Minibinder variants against a Bacillaceae DUF309 domain-containing protein

The binder covers a mostly helical surface of a DUF309 domain-containing protein from Bacillaceae, where aromatic and aliphatic side chains lie among charged ones. It is a 79-residue minibinder that meets this surface mainly through its second helix. All structures and binding effects described here are computed predictions, not measurements.

Target sequence: MVHYNQNERYIKYLCHFHYDHDFFECHEVLEEQWKLELNNEYKKVWLGLIRLAVVLYHYRRGNYTGAKKLMRHVHAYANDPTLTKMAGLDHKAFQEIVNNLQANINDHKQYKHFHLPIKDQKLYQQLIKQKNNYSSFTEDLIHKHSTRDRSDVISERNKQLQIRKNQ

Starting binder sequence: MSKKERKKKRKEENARIYASLSKQVDKYPNTKFKSDEAKDLFILMQLLIDLFHGNPTAEELAKLAKALKKFKKVIERDN

Computed backbone of the complex, before any changes:
């Protein structure tokens, strides 16, 4: 059993969460870890983080009803100090983030990027190592934001069409 | 048929398939399963239903249908 701070799928989840904000991919990569997980407590950990990604996926797309429906599961996870600490997160900070998220969804406020409150220093260093690789691509895209929206949408659409074709 | 009309018709068909699959999942209680495999498959189906929220792609529907097919096999094995 690989420690969570060396778990490749969890690190990929955090990279997507923090760097490209691809919450659908967050769900995909961590679902694979959840399917393979033999430890019952870690199945709960992964499931909680998967549900958070699904909430954010709906919230950012303006599906406030769908996001609200799932928030009770996210609160249940965030209110368990053992499960949040098992993922290397600061429990109190995570609770505050989830409470703020609930309020913002209820008020239909615009989605804004945020980071998970990583407390485990080894896990944080794994993300920092990956940030340099992502920052090269992300910084280019950020400066091209107005034209990026068209390019990224076309590229993502083509990627999705190719996936469907191969099935 | 125009490109716009074909996209609309496919979206409506996917919504109908989604509703049918979701209704089948709703027939099973989630309080007790005899095996961890049955419980995990039920949770997976609920995650997929929640992710799609009534507007899935054909690929996402295939994922849900495959999970439901496997779940039915596991329930039969367990009983």

Each trial makes a mutation in the binder and compares the result with the reference, the best design up to that point. The starting design is the first reference.

Trial 1. I43G removes a helix 2 side chain that rests against target W34 and L47. Predicted binding is much weaker, and the reference is unchanged. The variant cannot be placed reliably on the target. Glycine probably leaves a closely fitted hydrophobic site empty and may also loosen the helix.

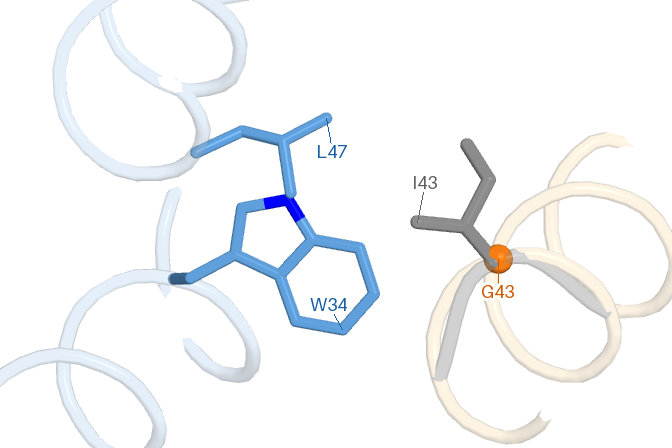
I43G beside target W34 and L47, with the old side chain in gray, the new residue in orange and target residues in blue. Throughout, dashed lines are the polar contacts of just the one model drawn; a bond that most other predictions lack is treated as absent in the text.

Trial 2. L44Y replaces a helix 2 leucine lying against target E31, W34 and K35. The mutation is predicted to improve binding and enters the reference. Tyrosine meets the same residues, while the binder shifts and its loop residue H53 gains contact with target T65. That adjustment may contribute, since the contacts at position 44 alone do not explain the gain.

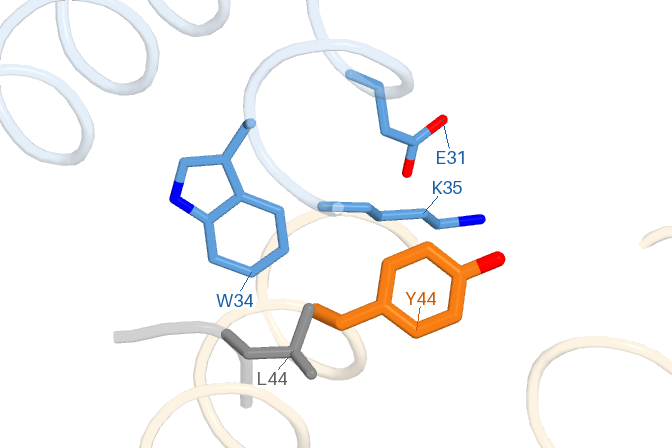
L44Y with target E31, W34 and K35.

Trial 3. E60Y changes a helix 3 glutamate that touches and hydrogen-bonds to target H145. Predicted binding is about the same, and the mutation is not kept. In a shifted pose, the tyrosine lies against target F24 and hydrogen-bonds to target E28, apparently an even exchange in this background.

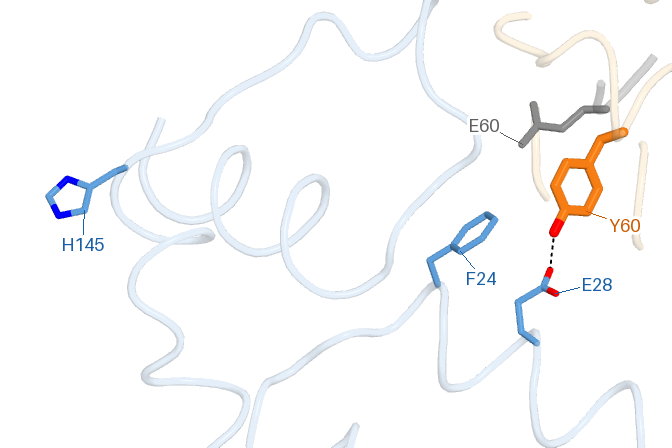
E60Y with target F24, E28 and H145.

Trial 4. F52M replaces a helix 2 phenylalanine that only grazes target H145. The change is expected to enhance affinity, making L44Y+F52M the reference. Methionine has no persistent target partner, but the binder moves so that its D40 meets target W34 and its H53 gains a backbone hydrogen bond with target N63. The benefit may therefore be indirect, arising from how the helix sits.

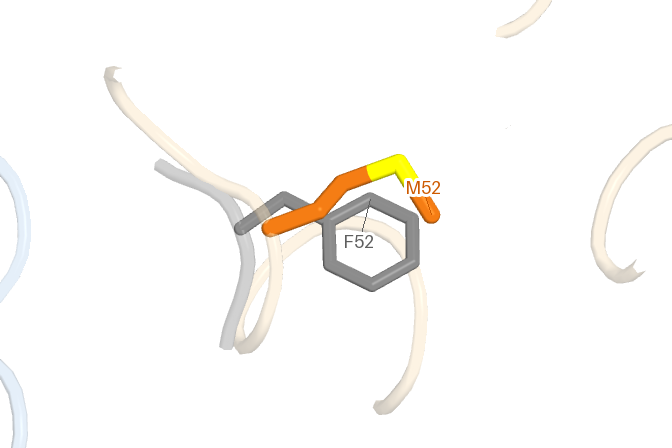
F52M, with no target residue near enough to be drawn.

Trial 5. L47Y alters the helix 2 leucine that nestles against target L47 and I50. The variant is far inferior by the score and is set aside. No dependable binding pose emerges. A larger ring with a polar tip probably fits poorly into this aliphatic patch.

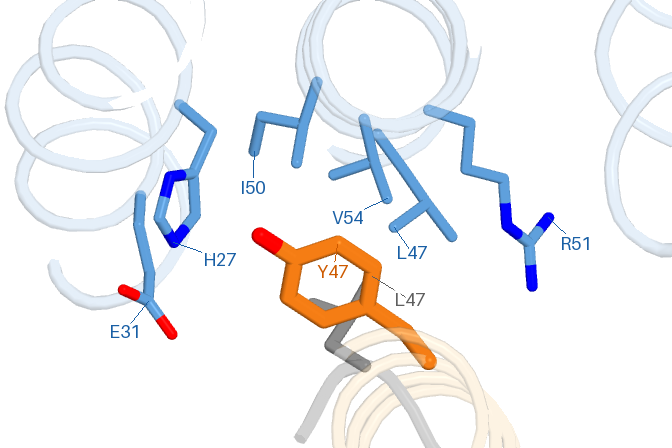
Binder L47Y among target H27, E31, L47, I50, R51 and V54.

Trial 6. K63Y replaces a helix 3 lysine that, in the reference, runs along target T147, R148 and D149 and hydrogen-bonds to the T147 backbone. The mutation is predicted to impair binding, so lysine stays. Tyrosine makes no lasting target contact, and binder L51 loses contact with target V54. The flexible, charged lysine seems better suited to this polar stretch.

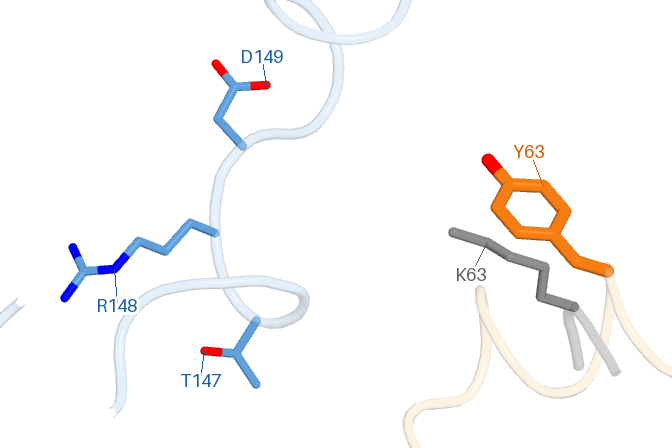
K63Y with target T147, R148 and D149.

Trial 7. I43F puts an aromatic ring in place of the isoleucine that contacts target W34 and L47. It is predicted to be very harmful and is dropped. As with glycine, the binder has no well-defined placement. Together the two variants suggest that size and shape matter here, and that hydrophobicity alone is insufficient.

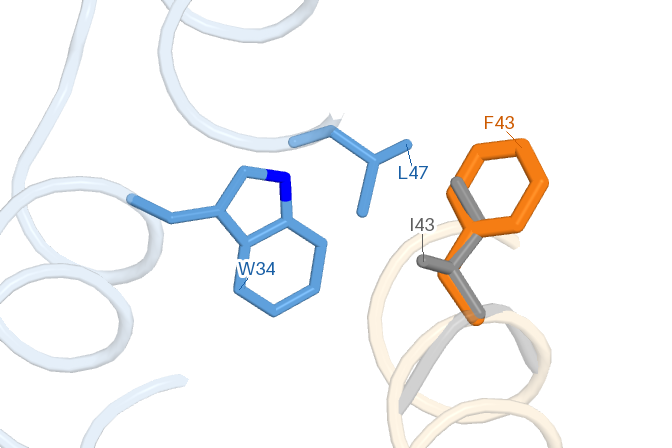
I43F with target W34 and L47.

Trial 8. E37G removes a helix 2 glutamate that hydrogen-bonds to target S155 and lies against it and target N158. Expected affinity is greatly reduced, and the reference stands. The modelled pose becomes uncertain. Lost polar contacts and glycine's low helix propensity are both plausible causes, which this trial cannot separate.

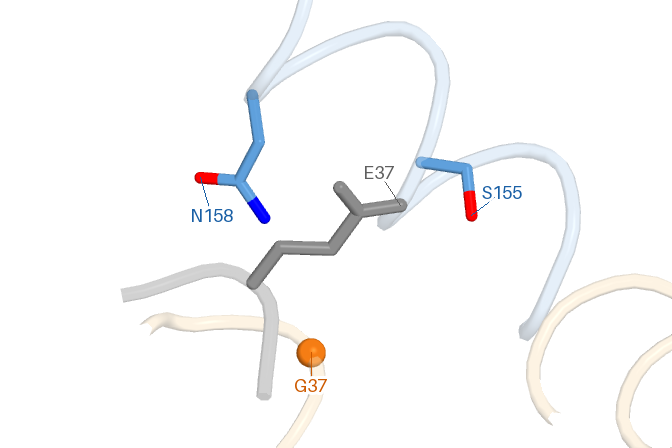
E37G with target S155 and N158.

Trial 9. D50E lengthens a helix 2 aspartate that forms a salt bridge with target K69, touches target L70 and hydrogen-bonds through its backbone to target H58. The mutation is predicted to be harmless but brings no clear gain, so aspartate is retained. Glutamate keeps the H58 and L70 contacts and pairs with target R51 instead, while the pose shifts and binder H53 loses its backbone bond to target N63. The new salt bridge plausibly compensates for the old one.

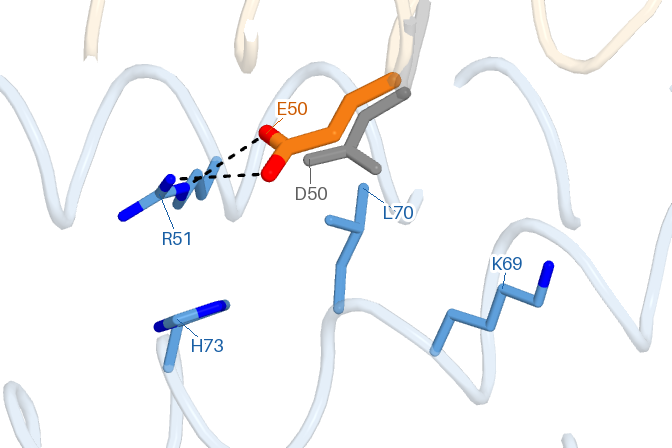
D50E with target R51, K69, L70 and H73.

Trial 10. D50T exchanges the same aspartate, the partner of target K69, for a neutral, branched residue. Predicted binding is far weaker, and the variant is discarded. The repositioned binder still reaches target H58 and L70 from this position but forms no salt bridge there, which points to the missing charge as the cause.

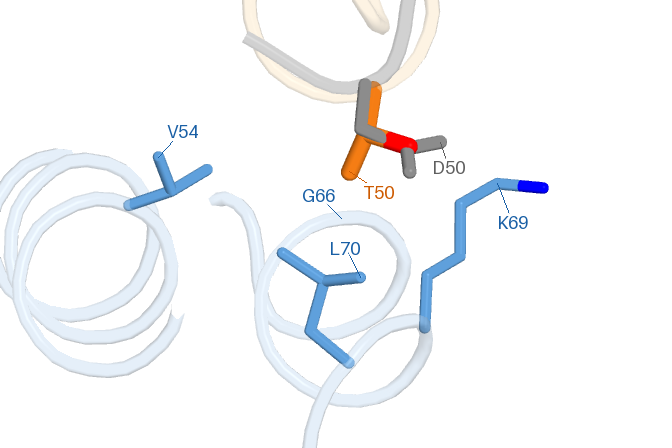
D50T with target V54, G66, K69 and L70.

Trial 11. D50N turns the carboxylate facing target K69 into an amide of similar size. This is predicted to impair binding severely and is not carried forward. No reliable pose is available to inspect. Because asparagine nearly preserves the shape of aspartate, loss of charge is again the likely explanation.

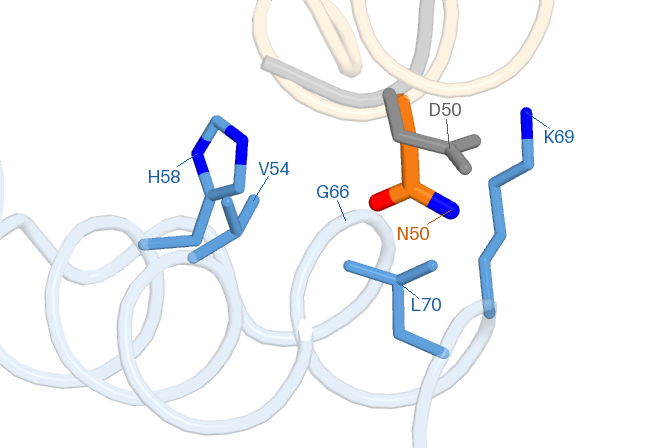
D50N with target V54, H58, G66, K69 and L70.

Trial 12. Y44T shortens the tyrosine that now contacts target E31, W34, K35, R150, S151 and I154 and hydrogen-bonds to the R150 backbone. Expected affinity is essentially unchanged, and the reference keeps tyrosine. Threonine only brushes target E31, W34 and K35. The ring's broad contacts thus appear dispensable, and bulk alone does not explain its predicted advantage over leucine.

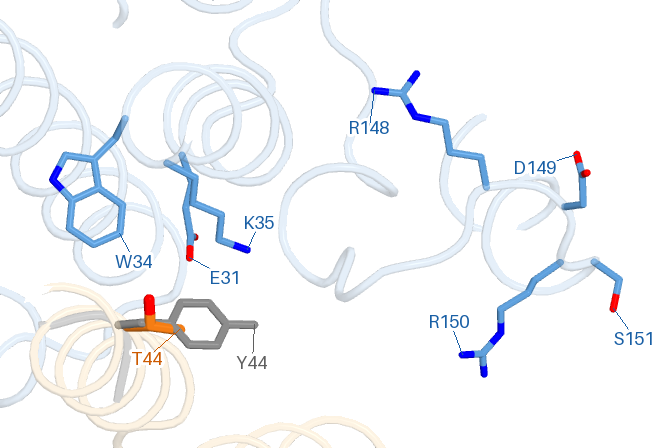
Y44T with target E31, W34, K35 and R148 through S151.

Trial 13. D50Q substitutes a longer amide for the aspartate that engages target H58, K69 and L70. By the score, the variant is far inferior to the reference, which remains in place. Glutamine still meets these residues, but without a salt bridge. As the pose shifts, binder L51 loses target H27 and V54, and binder E60 loses its hydrogen bond to target H145. The contrast with the similarly sized glutamate strengthens the inference that negative charge matters.

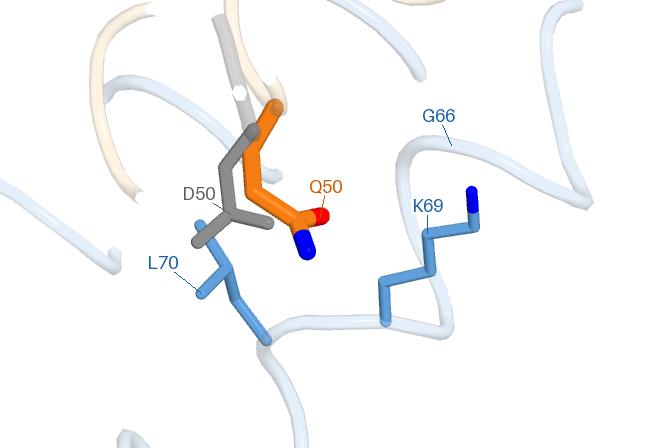
D50Q with target G66, K69 and L70.

Trial 14. K70L replaces a helix 3 lysine that touches target S151 and forms a salt bridge with target D152. The mutation is expected to reduce affinity sharply and is not adopted. Leucine finds no stable partner on the target. The binder moves, losing the hydrogen bonds from its H53 to target N63 and from its E60 to target H145, so the charge pair may help hold its orientation.

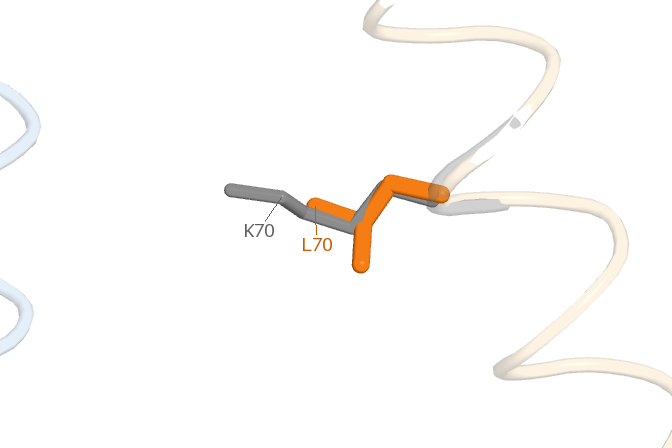
K70L, with no target residue within drawing distance.

Trial 15. E60Y, now made in the L44Y+F52M background, replaces the glutamate that hydrogen-bonds to target H145. Predicted binding is stronger, and the variant becomes the reference. The pose shifts, with tyrosine resting on target F24 and hydrogen-bonding to target E28. These contacts match those in trial 3 and so do not explain the different outcome. The backgrounds differ only by F52M, which may let the binder make better use of the tyrosine.

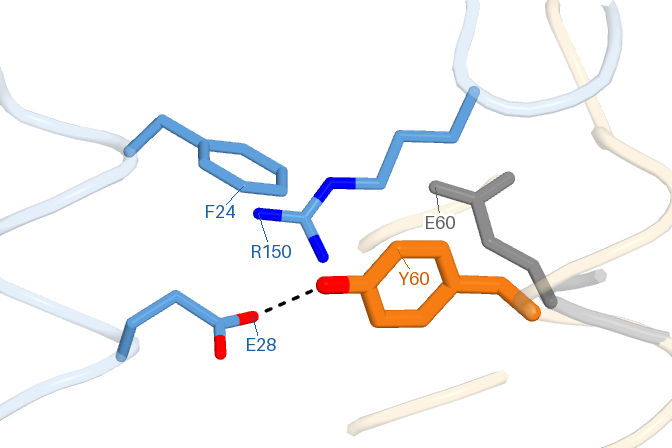
E60Y with target F24, E28 and R150.

The best design overall is L44Y+F52M+E60Y. Its predicted binding is much stronger than that of the starting design, and its interface is modelled with confidence.

Final binder sequence: MSKKERKKKRKEENARIYASLSKQVDKYPNTKFKSDEAKDLFIYMQLLIDLMHGNPTAEYLAKLAKALKKFKKVIERDN

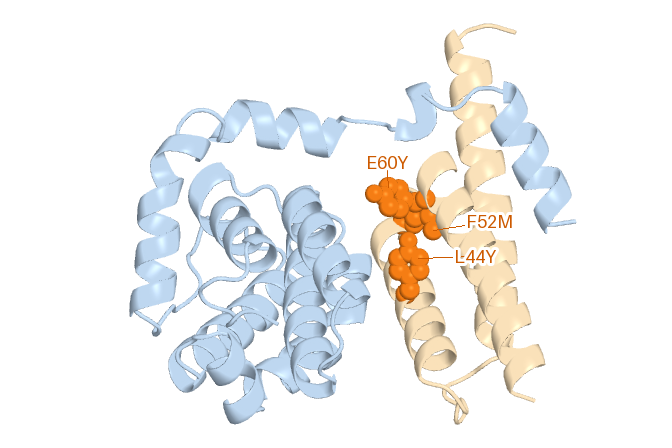
The whole final complex, with the target in pale blue, the binder in pale orange and the side chains that differ from the start as orange spheres.

The predictions favor a binder whose second helix presents closely fitted aliphatic side chains: I43 against target W34 and L47, and binder L47 against target L47 and I50. They also favor an acid at binder position 50, either aspartate facing target K69 or glutamate reaching target R51. Three positions not varied here add to the interface: binder D40 pairs with target K43, binder L51 sits among target F24, H27 and Y57, and binder H53 hydrogen-bonds to target N63.

Around this core, the predictions prefer methionine to phenylalanine at binder position 52 and, with that methionine present, tyrosine at 60 against target F24 and E28. Binder position 44 accepts tyrosine or threonine about equally. Binder E37, K63 and K70 are best retained, although their contacts with the target's C-terminal region are not a constant feature of the models. The binder changes to avoid, as predicted, are glycine at 37 or 43, aromatic rings at 43, 47 or 63, a neutral residue at 50, and leucine at 70.